# Minibinder variants against a bacterial lipoyl-binding domain-containing protein

Target, a bacterial lipoyl-binding domain-containing protein: MGEFLEAAFEKFIFKVKVGYLYSREEFWADIQGSVATVGLTDFLQKSRGDVAFLETVEPGLEVKRGDEIGKIETIKATFGIMAPVSGKVVEVNPEMDASPYLINHDPYGGGWIYRIQLIDPEADKGQLLQASQYFELMKNKIAQEAKKLYG

Starting minibinder: RSVLDRLFEEVPKSDRKSNQHLSMIRYGLDRVRFTAPPEEIEEIRANVERLMAEVLAAHPDLAEALFELLREARELFEEAKARGELRRALEQ

All structures and changes in binding described here are computational predictions, not laboratory measurements.

## Binder helix 2 and the target surface from F53 to H105

Round 1. The K17R variant shows far better predicted binding than the starting design. On binder helix 2, K17 lies against target F53 and forms a salt bridge with target E73, and R17 does the same. Since the partners are unchanged, the gain may come from geometry: arginine's flat guanidinium group can stack on an aromatic ring and offer two hydrogen bonds to a carboxylate. K17R is carried forward as the running best.

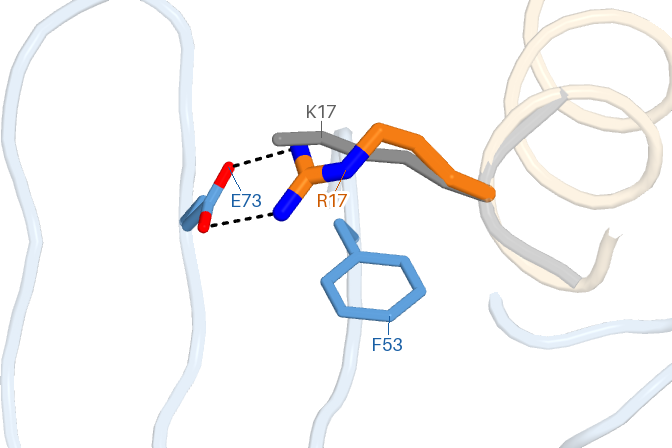
K17R beside target F53 and E73, with the old side chain in gray, the new one in orange and target residues in blue. Throughout, dashed lines are the polar contacts of just the one model drawn; the discussion ignores those that don't recur across predictions.

Round 2. In the Y27P variant, predicted recognition of the target is far poorer than in the running best. Binder Y27, further along helix 2, rests against target D50, Y101, N104 and H105, whereas the proline variant cannot be placed reliably on the target. Proline removes the aromatic ring and lacks the backbone NH that a helix uses, so it probably harms both packing and helix shape.

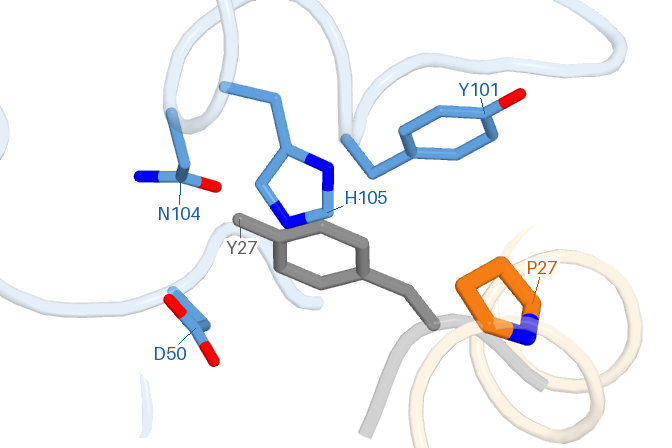
Y27P with target D50, Y101, N104 and H105.

Round 3. Should R16F+H21W be made, recognition of the target is expected to deteriorate sharply. In the running best, binder R16 forms a salt bridge with target D97 and a hydrogen bond to the backbone of target L54. Binder H21 sits against target A52 and hydrogen-bonds to its backbone. The variant has no dependable bound model. Bulky aromatics probably cannot reproduce these polar contacts, although the blame cannot be divided between the two mutations.

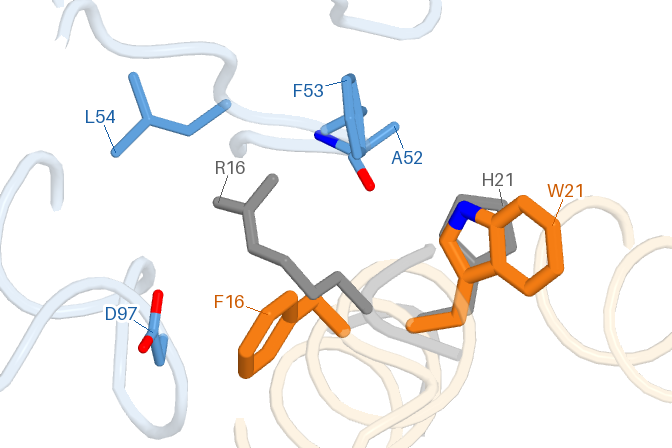
R16F+H21W with target A52, F53, L54 and D97.

Round 4. The mutation is Y27F, and predicted target binding is diminished. Binder F27 still meets target Y101 and H105 but loses the tyrosine's contacts with target D50 and N104. The side chains differ only by a hydroxyl, which suggests that this group helps engage the polar edge of the patch.

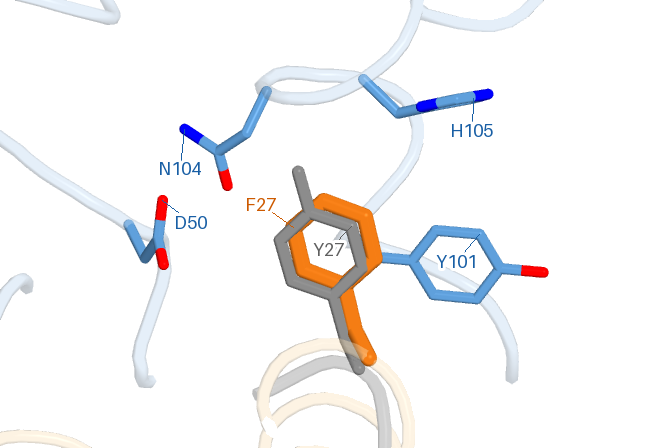
Y27F with target D50, Y101, N104 and H105.

Round 5. The R16K+Y27F variant shows far poorer computed binding. Binder K16 keeps the salt bridge with target D97 and lies against target F53, but lacks arginine's hydrogen bond to the target L54 backbone. Binder F27 again retains only target Y101 and H105, and binder L51 loses contact with target A52. The drop exceeds that for Y27F alone, suggesting that position 16 needs arginine's hydrogen bonding as well as its charge.

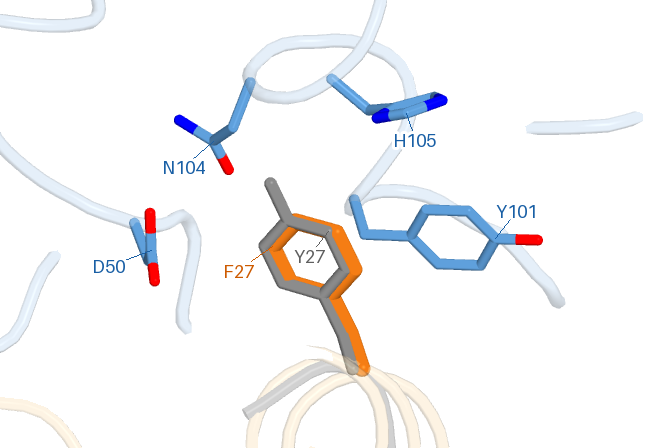
The Y27F mutation of this pair, with target D50, Y101, N104 and H105.

## Binder helices 2 and 3 around target A52, F53 and I75

Round 6. In the R17E+E40I variant, modelled recognition is much weaker than in the running best. Beforehand, binder R17 engages target F53 and E73, while binder E40 on helix 3 only grazes target K11 and F12. Afterwards, no reliable complex is predicted. Repulsion between the new E17 and target E73 is a likely cause, though E40I is not tested separately.

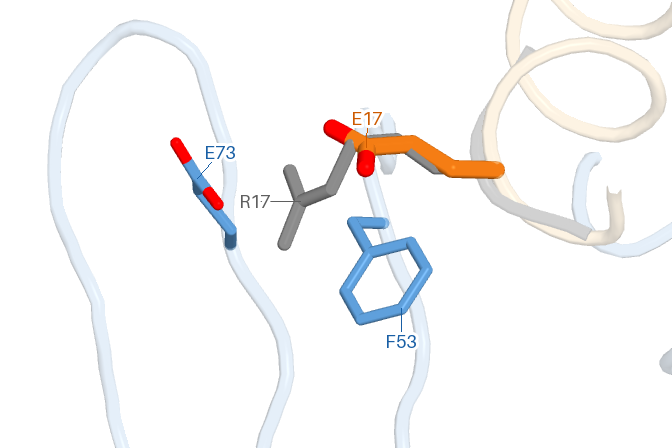
R17E with target F53 and E73.

Round 7. If R17K+N47E is introduced, recognition is predicted to fall steeply. The binder's placement becomes uncertain, so no new contacts can be assigned. R17K undoes the large gain of round 1 beside target F53 and E73, which could explain the fall by itself. N47E puts a charge on a helix 3 residue that touches the nonpolar target I75, but its own effect is unclear.

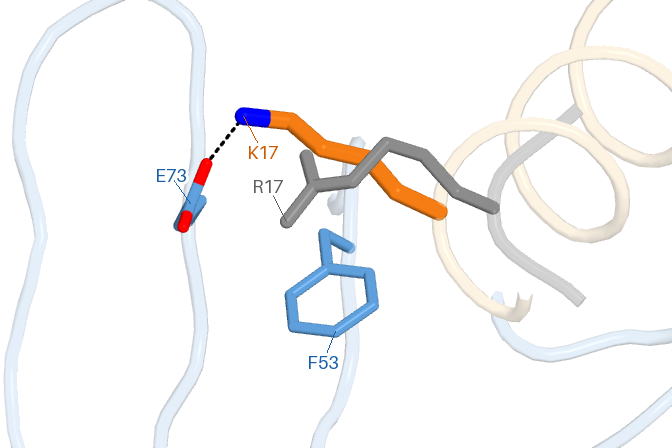
R17K with target F53 and E73.

Round 8. With H21Y, computed target binding is reduced. Binder Y21 still rests on target A52, but the histidine's hydrogen bond to that residue's backbone is gone, and binder E39 also loses contact with target K11. The longer tyrosine probably cannot place its donor group where histidine does.

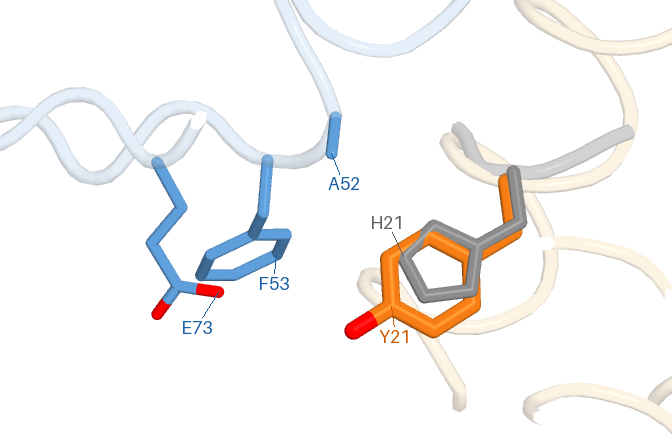
H21Y with target A52, F53 and E73.

Round 9. The R50A variant shows better predicted binding. Binder position 50, on helix 3, touches target I75 as either arginine or alanine, so the contacts alone do not explain the gain. A small nonpolar group may suit the isoleucine better than a long, flexible, charged one. R50A joins K17R in the running best.

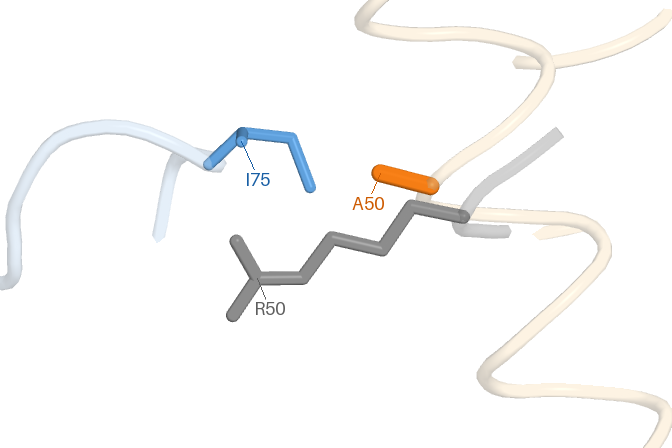
R50A with target I75.

Round 10. In the H21R variant, predicted recognition is poorer than in the running best. Binder R21 gains a salt bridge with target E73 but gives up both the packing and the backbone hydrogen bond at target A52. As with tyrosine, losing that bond may be the cost. The new salt bridge may add little, since binder R17 already pairs with the same glutamate in the running best.

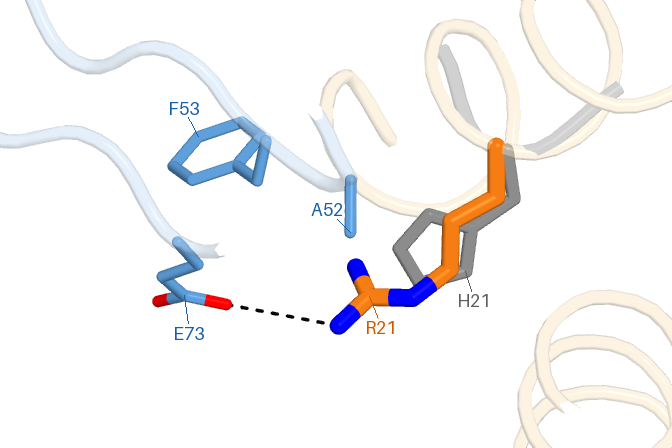
H21R with target A52, F53 and E73.

Round 11. Should Q20M+M24V be made, recognition is expected to worsen greatly. In the middle of helix 2, binder Q20 lies against target F53 and P100 and hydrogen-bonds to the backbones of target L54 and D97. Binder M24 nestles among target D50, V51, P100 and Y101. No trustworthy bound arrangement emerges for the variant. Methionine cannot replace glutamine's hydrogen bonds, and valine is shorter than methionine and less suited to a helix, so either mutation or both could be responsible.

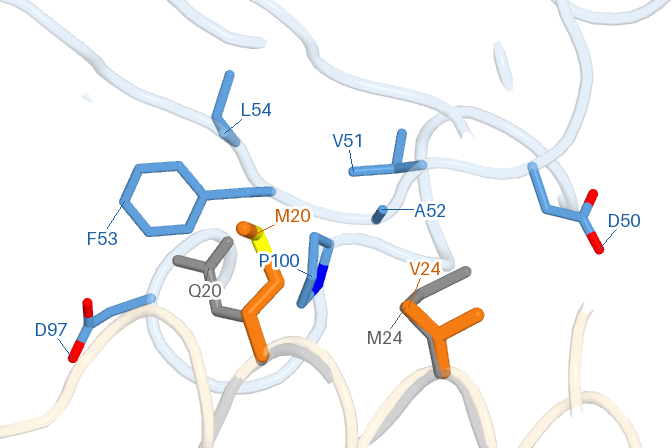
Q20M+M24V laid onto the earlier design's pose, with target D50, V51, A52, F53, L54, D97 and P100.

## Binder helix 3 and the target loops at K11 and I75

Round 12. For E43P+A50I, predicted target binding is roughly preserved. Binder E43 only brushes target K76, and P43 makes no consistent contact. Binder I50 meets target I75 just as alanine does. Both changes seem to be tolerated, although opposing effects could cancel. Neither is carried forward.

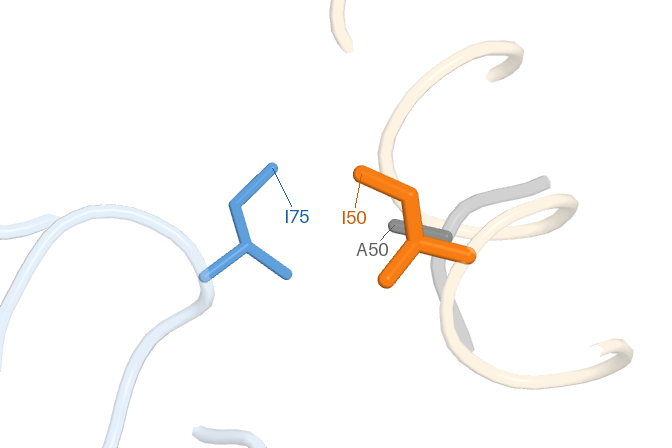
A50I with target I75.

Round 13. The E39R variant shows essentially unchanged computed binding. Binder residue 39 lies against target K11 with either charge, which suggests that the contact depends on the side chain's carbon stem more than on electrostatics. The running best keeps E39.

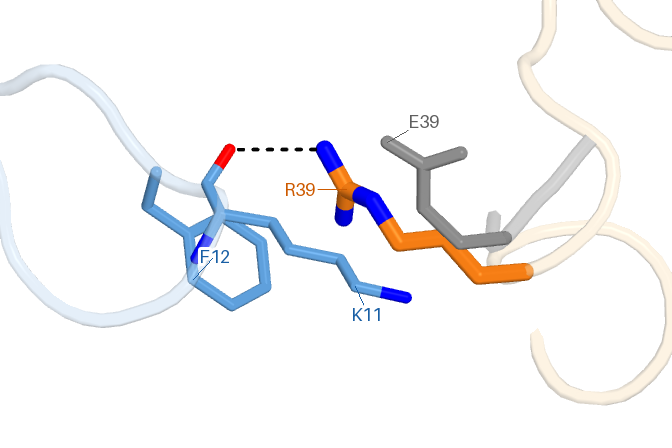
E39R with target K11 and F12.

Round 14. In the E40M+E54R variant, predicted recognition is improved over the running best. Binder position 40 has no persistent target contact before or after. Binder E54 has none either, whereas R54 makes glancing contact with target A52, E73, T74 and I75. A positive charge in place of a negative one near target E73 plausibly helps, but this round cannot separate the two mutations. Both are carried forward.

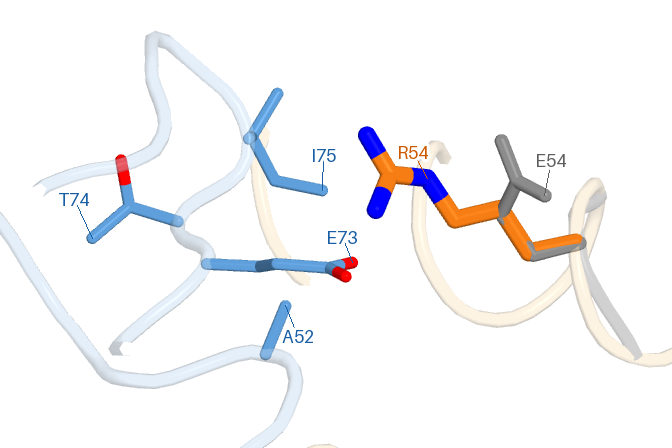
E54R with target A52, E73, T74 and I75.

Round 15. If R54V is made, recognition is predicted to deteriorate. Binder V54 loses the arginine's light contacts with target A52, E73, T74 and I75. Because binder M40 is still present, this suggests that the reach or charge of R54 contributes in its own right. R54 is retained.

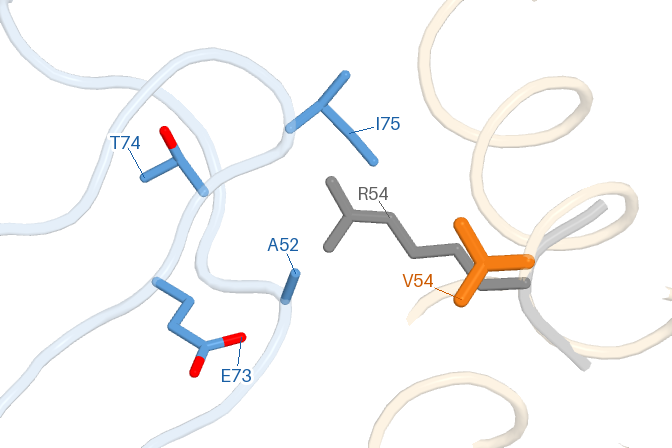
R54V with target A52, E73, T74 and I75.

## The whole interface

The best design overall is K17R+E40M+R50A+E54R. Its interface is modelled with confidence, and its predicted binding is far better than that of the starting design.

Its sequence: RSVLDRLFEEVPKSDRRSNQHLSMIRYGLDRVRFTAPPEMIEEIRANVEALMARVLAAHPDLAEALFELLREARELFEEAKARGELRRALEQ

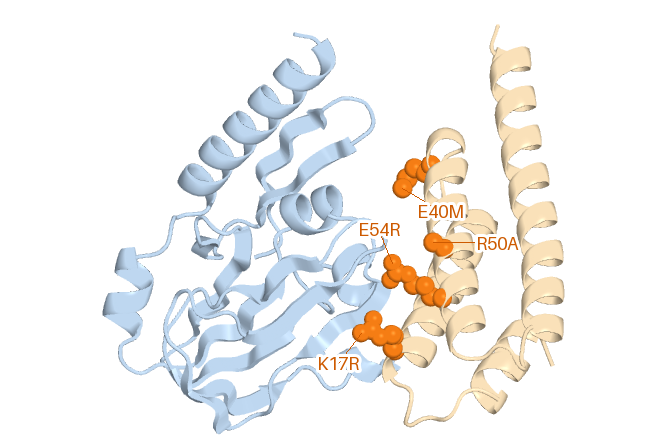
The whole final complex, with the target in pale blue, the binder in pale orange and the side chains that differ from the start as orange spheres.

The predictions favor a binder whose helix 2 carries the interface, with arginines at 16 and 17 that lie against target F53 and pair with target D97 and E73, respectively. They also favor histidine at 21, which bonds to the target A52 backbone, and tyrosine at 27, against target Y101, N104 and H105. Binder Q20 supplies hydrogen bonds to the target backbone and binder M24 supplies nonpolar packing, though these two are tested only together.

On binder helix 3, the predictions favor a nonpolar residue such as alanine at 50, beside target I75, and arginine at 54, near target E73, while position 39 accepts either charge. They argue against lysine at 17, tyrosine or arginine at 21, proline or phenylalanine at 27, and valine at 54. Paired mutations also suggest avoiding lysine at 16, an acid at 17, and hydrophobic replacements for the side chains that hydrogen-bond to the target's backbone.